# Fitting a minibinder to a bacterial cytidine deaminase

A tyrosine on the first helix of this bacterial cytidine deaminase offers a binder both an aromatic ring and a hydroxyl group. Around it lie leucines, charged residues and the start of the enzyme's chain.

Target sequence: MILTKSILSAYEKGLAAQENSYAPYSNFKVGAALKVQGSDEIFVGCNVENASYGATICAERNAIWSSVAKLGKQKLDFLIVITNTEEPSVPCALCLQVLSEFDEGDLPIYLANHEGIKYMIYLCELLPRPFTSFPKNNEVVIE

Starting binder, a 78-residue minibinder: SPNLYVLIVRVDQAESEAEMDGYARQLVAGFNKLSAQKRAELVQVFKDYFPSDAFDGFADMSDEEQIELLKDEARRSR

Here is the predicted structure of the unmutated complex.
């Protein structure tokens, strides 16, 4: 795993975003830093919990949606996810599916905590067969 | 204790010599408290961040030599 200037700069920004996490129900604080291919800007996010957990928004989706709001749909370069745990957590299935709308599976995801960036995993290793298209009628097998 | 990965970025991005010196001193102090294994890992991060072989033997330098090398590499990267 090679930690370039871009990756370490993003890690610092993701840590700062994590401090703003609203997680009163779980105390699980997540920061995210996203680099898109169309910009040098780092888009950050943090989790924002709701008492109705279905309304909770993860840090990763927060960062992606901020990037779309500013630049429109862009291909992704890398993602950093920072958790306040001894072992960094992987993104949840909902976040993996959202990422798959913007990436073909080769997105490097860096998993980190306050001690540093611990390891990298590709999106396709976490979600190898995402739902990305609807079948057409003539593609349905009829018995 | 301070985040050593963040301190690398702060040495590199410092806006004054006084800031750079302060961050470099914090980074070196934290580095020298690490295990030998973690020191070797962080030296590799320095070599990747500041693409430079100058960090060979970094762990064996004096504190002041370590501080000056980090500052020199940050100045050169600008």
């Amino acid at each position: 795993m090679i930690l370039t200037k871009s990756i370490l700069s993003a890690y610092e920004k993701g840590l700062a975003a994590q401090e703003n996490s609203y997680a009163p129900y779980s105390n699980f604080k997540v920061g995210a830093a996203l680099k898109v291919q169309g910009s040098d800007e780092i888009f950050v996010g943090c989790n924002v919990e709701n008492a109705s957990y279905g309304a909770t928004i993860c840090a990763e989706r927060n960062a992606i949606w901020s990037s779309v709001a500013k630049l429109g749909k862009q291909k992704l370069d890398f993602l950093i996810v920072i958790t306040n745990t001894e072992e960094p957590s992987v993104p949840c299935a909902l976040c993996l599916q959202v990422l798959s709308e913007f990436d073909e599976g080769d997105l490097p995801i860096y998993l980190a905590n306050h001690e540093g960036i611990k390891y990298m995993i590709y999106l396709c290793e976490l979600l190898p067969r995402p739902f990305t298209s609807f079948p057409k009628n003539n593609e349905v097998v009829i018995e | 204790s301070p985040n050593l990965y963040v301190l690398i970025v702060r040495v590199d991005q410092a806006e004054s010599e006084a800031e750079m010196d302060g961050y470099a001193r914090q980074l070196v102090a934290g580095f020298n408290k690490l295990s030998a294994q973690k020191r070797a890992e962080l030296v590799q991060v320095f070599k990747d961040y500041f693409p430079s072989d100058a960090f060979d033997g970094f762990a064996d330098m004096s504190d002041e030599e370590q501080i000056e090398l980090l500052k020199d590499e940050a100045r050169r990267s600008r």

All structures and binding outcomes here are computational estimates, and none has been measured. Each variant makes one replacement in the incumbent, the best design so far, and is compared with it.

## 1. p.Val6Ala

With p.Val6Ala, predicted binding weakens. Val6, in binder helix 1, rests against target Glu12, and the alanine variant cannot be placed on the target with confidence. Valine's two extra methyl groups probably supply useful packing.

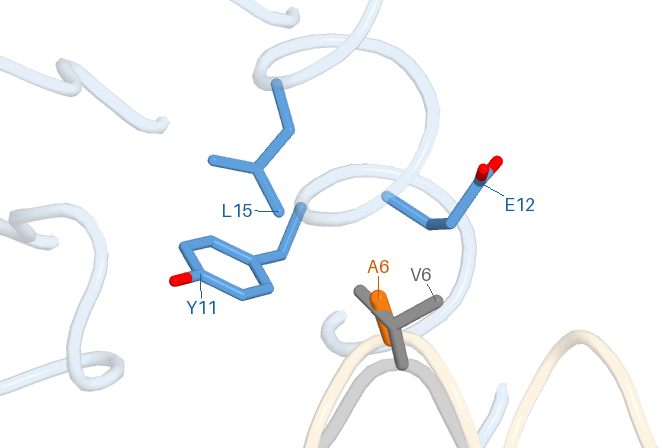
The p.Val6Ala replacement near target Tyr11, Glu12 and Leu15, with the old side chain gray, the new one orange and target residues blue. The close-ups each come from a single predicted structure, whose polar contacts are dashed; only those that persist from model to model count as bonds in the text.

## 2. p.Ile8Met

Predicted binding after p.Ile8Met is reduced. In helix 1, isoleucine and methionine alike only graze target Leu8. Binder Val9 gains contact with target Ser9, while binder Tyr5 loses target Leu3. The flexible methionine may shift its neighbours without adding packing of its own.

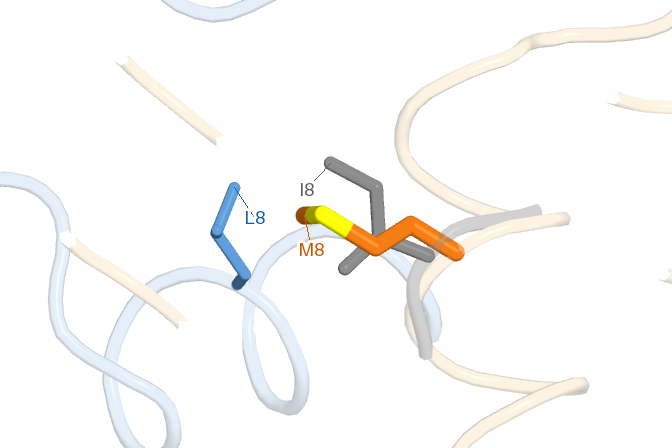
The p.Ile8Met replacement beside target Leu8.

## 3. p.Tyr49Lys

With p.Tyr49Lys in place, predicted binding falls sharply. Tyr49, in binder helix 3, lies against target Lys5 and Leu8; with lysine, no reliable binding mode emerges. A positive charge plausibly suits neither the leucine nor the like-charged lysine.

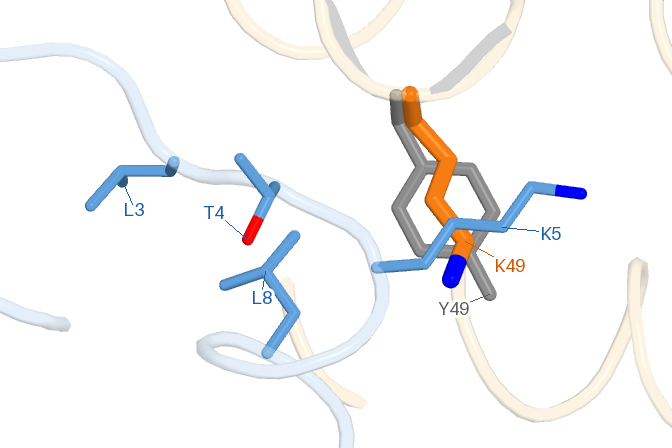
The p.Tyr49Lys variant laid onto the earlier design's pose, with target Leu3, Thr4, Lys5 and Leu8.

## 4. p.Asn3Lys

Next to the incumbent, the p.Asn3Lys variant is predicted to bind far worse. Asn3, in the binder's opening loop, hydrogen-bonds to target Tyr11 and the backbone of target His114. The lysine variant's placement is uncertain. A short amide can both donate and accept hydrogen bonds, an arrangement that a long, donor-only side chain is unlikely to reproduce.

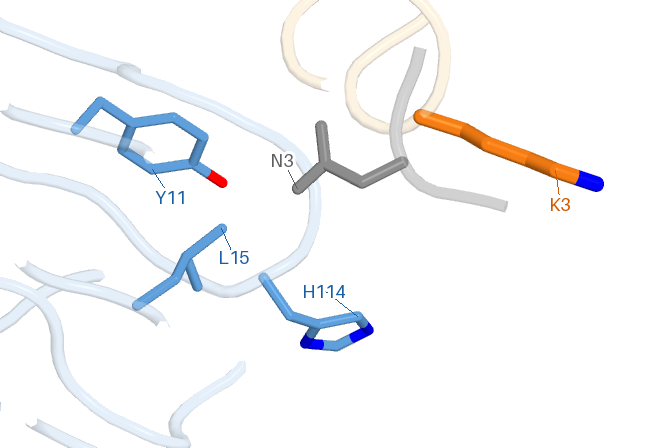
The p.Asn3Lys replacement near target Tyr11, Leu15 and His114.

## 5. p.Tyr49Asp

The predicted affinity of p.Tyr49Asp comes out far behind the incumbent's. The ring that covers target Lys5 and Leu8 is gone, and no dependable complex is found. Although aspartate could in principle pair with that lysine, this result and the lysine variant together suggest that position 49 needs nonpolar surface more than either charge.

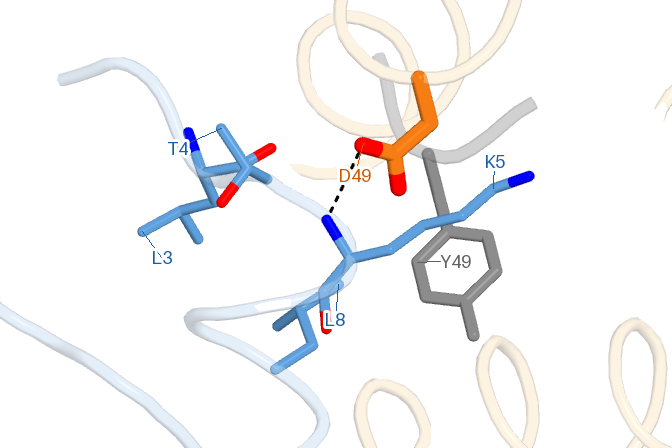
The p.Tyr49Asp replacement near target Leu3, Thr4, Lys5 and Leu8.

## 6. p.Tyr5Arg

After p.Tyr5Arg, modelled binding deteriorates severely. Binder Tyr5 projects from helix 1 onto target Leu3, Leu8, Tyr11 and Gly116. The arginine variant has no well-defined position on the target. Arginine is large too, but its charge is probably costly to bury on this mostly nonpolar patch.

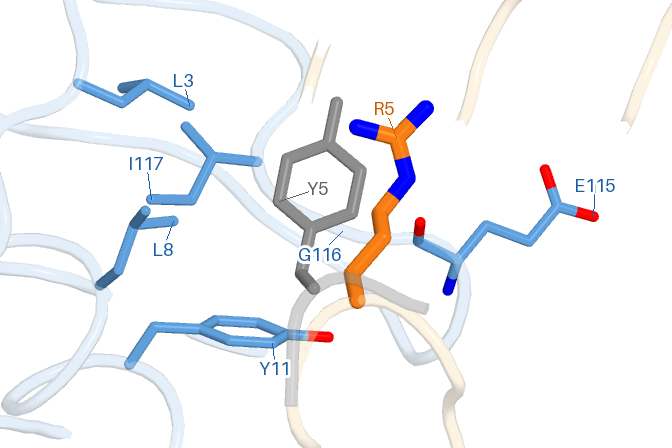
The p.Tyr5Arg replacement among target Leu3, Leu8, Tyr11, Glu115, Gly116 and Ile117.

## 7. p.Tyr49Leu

With p.Tyr49Leu, predicted binding improves. Where tyrosine touches target Lys5 and Leu8, leucine touches Thr4 and Lys5. Elsewhere, binder Ile8 settles against target Leu8, binder Asp12 packs against target Lys5, and binder Lys38 forms a salt bridge with target Glu115, although binder Tyr5 loses target Leu3. A smaller hydrophobic side chain may let the helices seat more closely. This variant becomes the incumbent.

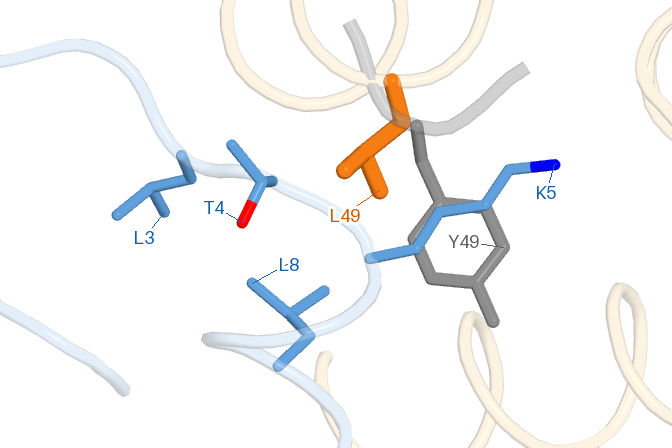
The p.Tyr49Leu replacement near target Leu3, Thr4, Lys5 and Leu8.

## 8. p.Asp48Glu

Computed binding after p.Asp48Glu is reduced. In the incumbent, Asp48 of helix 3 packs against target Ile2 and hydrogen-bonds to the backbone of target Leu3. Glutamate merely brushes target Met1, Ile2 and Leu3, though binder Leu49 now reaches target Leu8. The charge is unchanged, so the extra methylene likely carries the carboxylate out of hydrogen-bonding position.

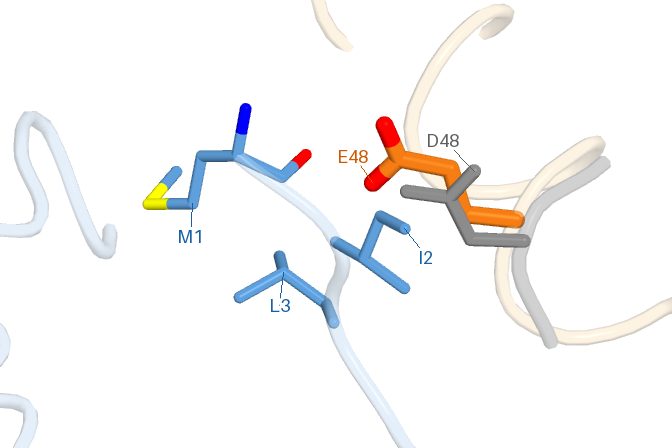
The p.Asp48Glu replacement beside target Met1, Ile2 and Leu3.

## 9. p.Leu49Gln

With p.Leu49Gln in place, predicted binding falls steeply. Leucine packs against target Thr4 and Lys5; glutamine contacts Lys5 and Leu8 and hydrogen-bonds to the backbone of Leu3 and Thr4. Binder Val45, however, loses target Leu3. New hydrogen bonds need not be a gain: these may not repay the cost of stripping water from an amide and giving up hydrophobic packing.

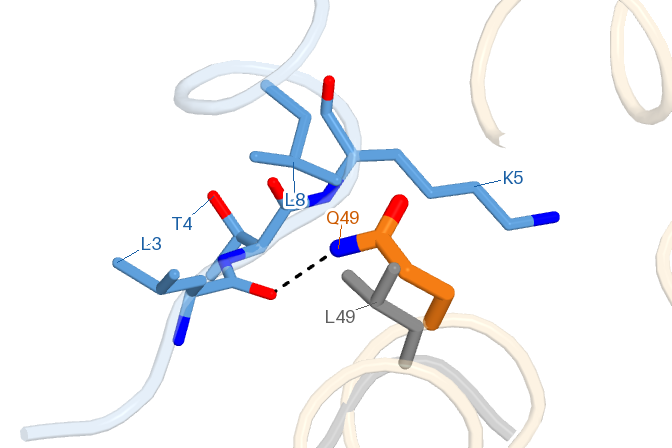
The p.Leu49Gln replacement near target Leu3, Thr4, Lys5 and Leu8.

## 10. p.Tyr5Ser

Next to the incumbent, p.Tyr5Ser is expected to bind much worse. Binder Tyr5 now spans target Leu8, Tyr11, Glu115, Gly116 and Ile117, whereas the serine variant yields no trustworthy complex. Serine keeps a hydroxyl and arginine keeps bulk, so the aromatic ring is probably what both lack.

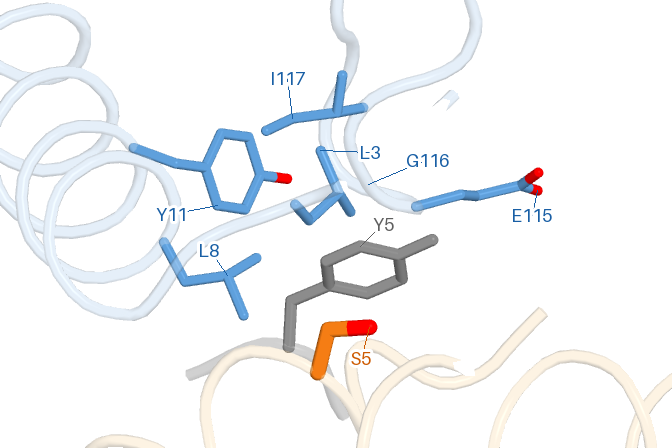
The p.Tyr5Ser replacement among target Leu3, Leu8, Tyr11, Glu115, Gly116 and Ile117.

## 11. p.Lys38Glu

The computed affinity of p.Lys38Glu comes out behind the incumbent's. Lys38, in binder helix 3, forms a salt bridge with target Glu115, while glutamate makes no lasting target contact. Binder Leu49 picks up target Leu8, but that apparently cannot offset exchanging an attractive charge for a repulsive one.

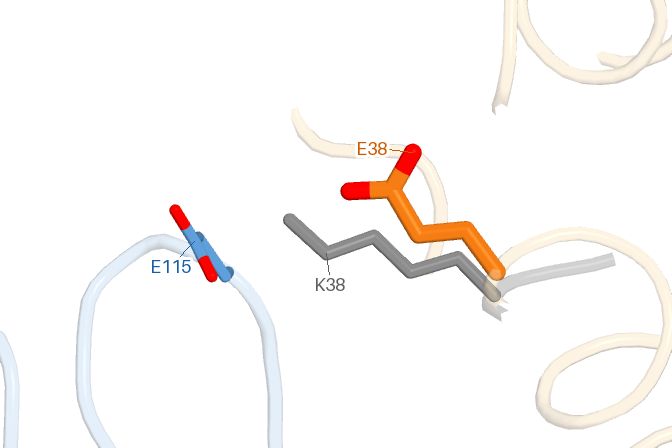
The p.Lys38Glu replacement near target Glu115.

## 12. p.Leu49Glu

After p.Leu49Glu, predicted binding deteriorates greatly. Leucine's packing against target Thr4 and Lys5 gives way to a complex that cannot be modelled confidently. Glutamate reaches farther than aspartate yet also fares badly, which points to polarity as the likely problem.

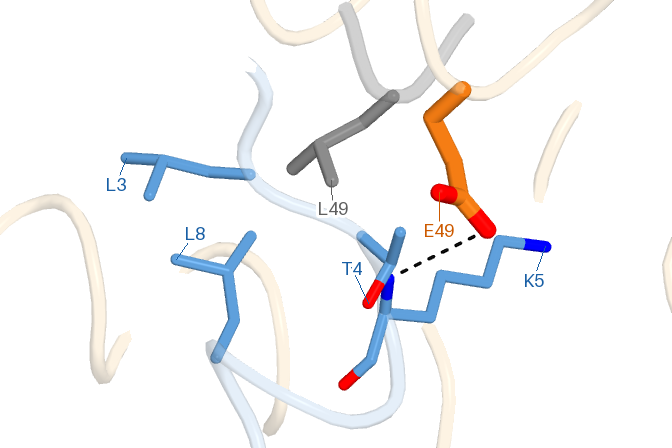
The p.Leu49Glu replacement near target Leu3, Thr4, Lys5 and Leu8.

## 13. p.Leu49Ile

With p.Leu49Ile, modelled binding improves. Isoleucine keeps leucine's contacts with target Thr4 and Lys5 and adds Leu3 and Leu8, while binder Asp48 also gains packing against target Leu3. The two side chains are isomers, so shape is the likely explanation: branching nearer the backbone seems to fit this surface better. This variant is the new incumbent.

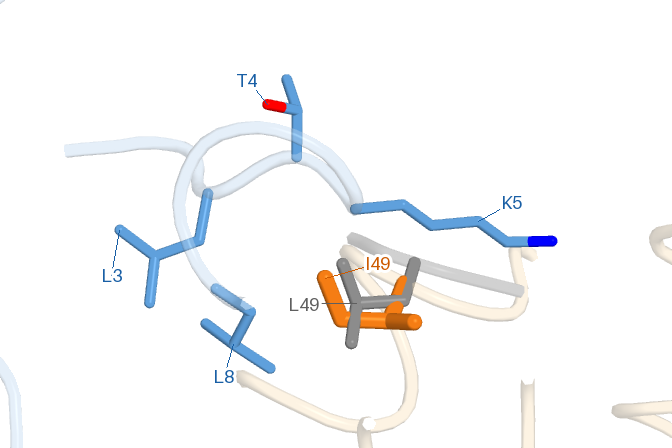
The p.Leu49Ile replacement against target Leu3, Thr4, Lys5 and Leu8.

## 14. p.Asp12Leu

Predicted binding after p.Asp12Leu is reduced. Asp12, in binder helix 1, both packs against target Lys5 and forms a salt bridge with it; leucine keeps only the packing. Binder Ile8 also loses target Leu8, and binder Asp48 and Ile49 lose their packing against target Leu3. The charge pair may help hold the surrounding interface in register.

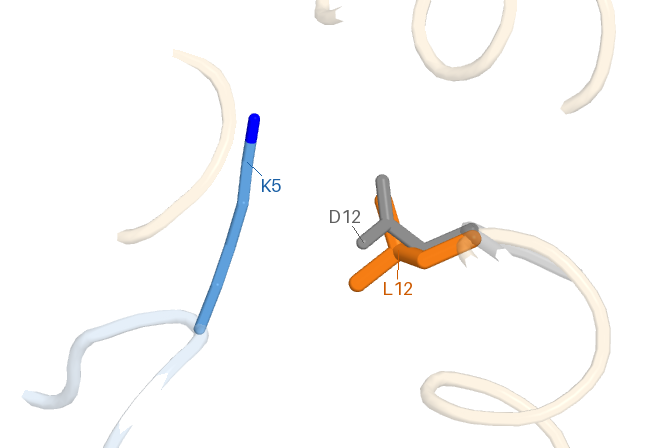
The p.Asp12Leu replacement beside target Lys5.

## 15. p.Asp48Phe

With p.Asp48Phe in place, computed binding falls. Phenylalanine extends aspartate's packing from target Ile2 and Leu3 to Met1, but cannot make the hydrogen bond to the Leu3 backbone. Binder Val9 also loses target Ser9. Glutamate and phenylalanine both forfeit that bond, suggesting it matters more than added bulk.

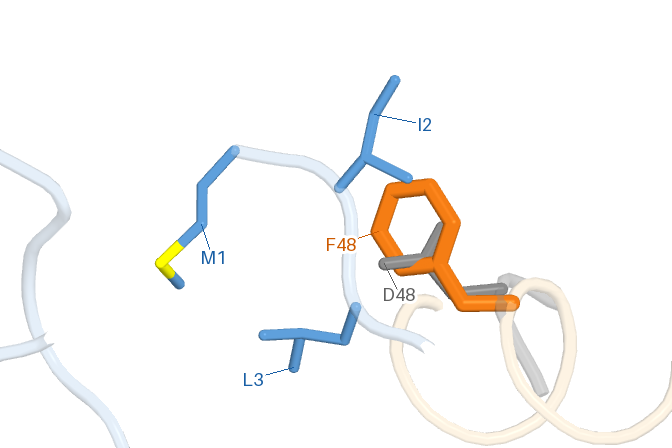
The p.Asp48Phe replacement beside target Met1, Ile2 and Leu3.

## 16. p.Leu34Ala

Next to the incumbent, p.Leu34Ala is predicted to bind better. Neither residue at this binder loop position touches the target consistently. Nearby, binder Lys38 gains a hydrogen bond to the backbone of target Glu115, while also approaching the like-charged target Lys118. The effect is presumably indirect, perhaps a repositioning of helix 3, and the contacts do not fully explain it. The replacement is carried forward.

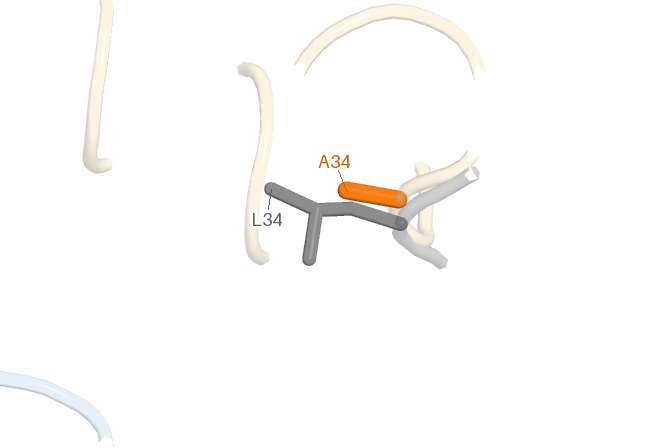
The p.Leu34Ala replacement, with no target residue close enough to be drawn.

## 17. p.Val9Met

The predicted affinity of p.Val9Met comes out behind the incumbent's. Val9, in binder helix 1, rests on target Leu8 and Ser9. Methionine keeps both and adds target Lys5, so the contacts do not account for the loss. Ordering a longer, more flexible side chain may cost more than it returns.

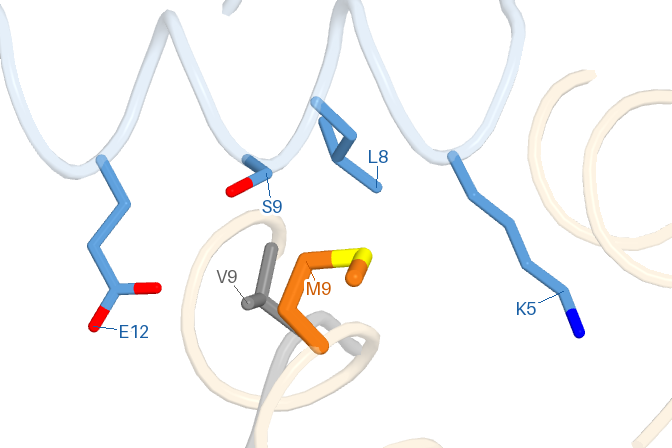
The p.Val9Met replacement near target Lys5, Leu8, Ser9 and Glu12.

## What this target wants from a binder

The best design is variant 16, which differs from the start by p.Leu34Ala and p.Tyr49Ile. It is predicted to bind far better than the starting binder, with a confidently modelled interface.

Final sequence: SPNLYVLIVRVDQAESEAEMDGYARQLVAGFNKASAQKRAELVQVFKDIFPSDAFDGFADMSDEEQIELLKDEARRSR

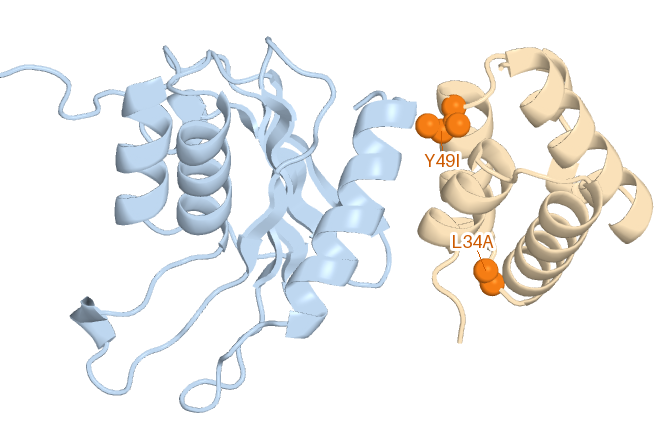
The final complex, with the target pale blue, the binder pale orange and the side chains that differ from the start as orange spheres.

The predictions favor a hydrophobic centre around target Leu3, Leu8 and Tyr11. Binder position 5 does best with its tyrosine ring, and position 49 with a nonpolar side chain, isoleucine being the best tried. Compact, branched Val6, Ile8 and Val9 complete the binder's packing surface.

Around that centre, they favor precisely placed polar groups on the binder: Asn3 for target Tyr11 and His114, Asp48 for the target Leu3 backbone, Asp12 for target Lys5, and Lys38 for target Glu115. The final model also pairs binder Arg10 with target Glu12 and binder Glu41 with target Lys118, though neither pair is tested. Off the interface, alanine is preferred to leucine at binder position 34.

The predictions argue against charge or an amide at binder position 49, losing the ring at 5, trimming Val6, methionine at 8 or 9, and any replacement that sacrifices those hydrogen bonds or salt bridges for extra reach or bulk.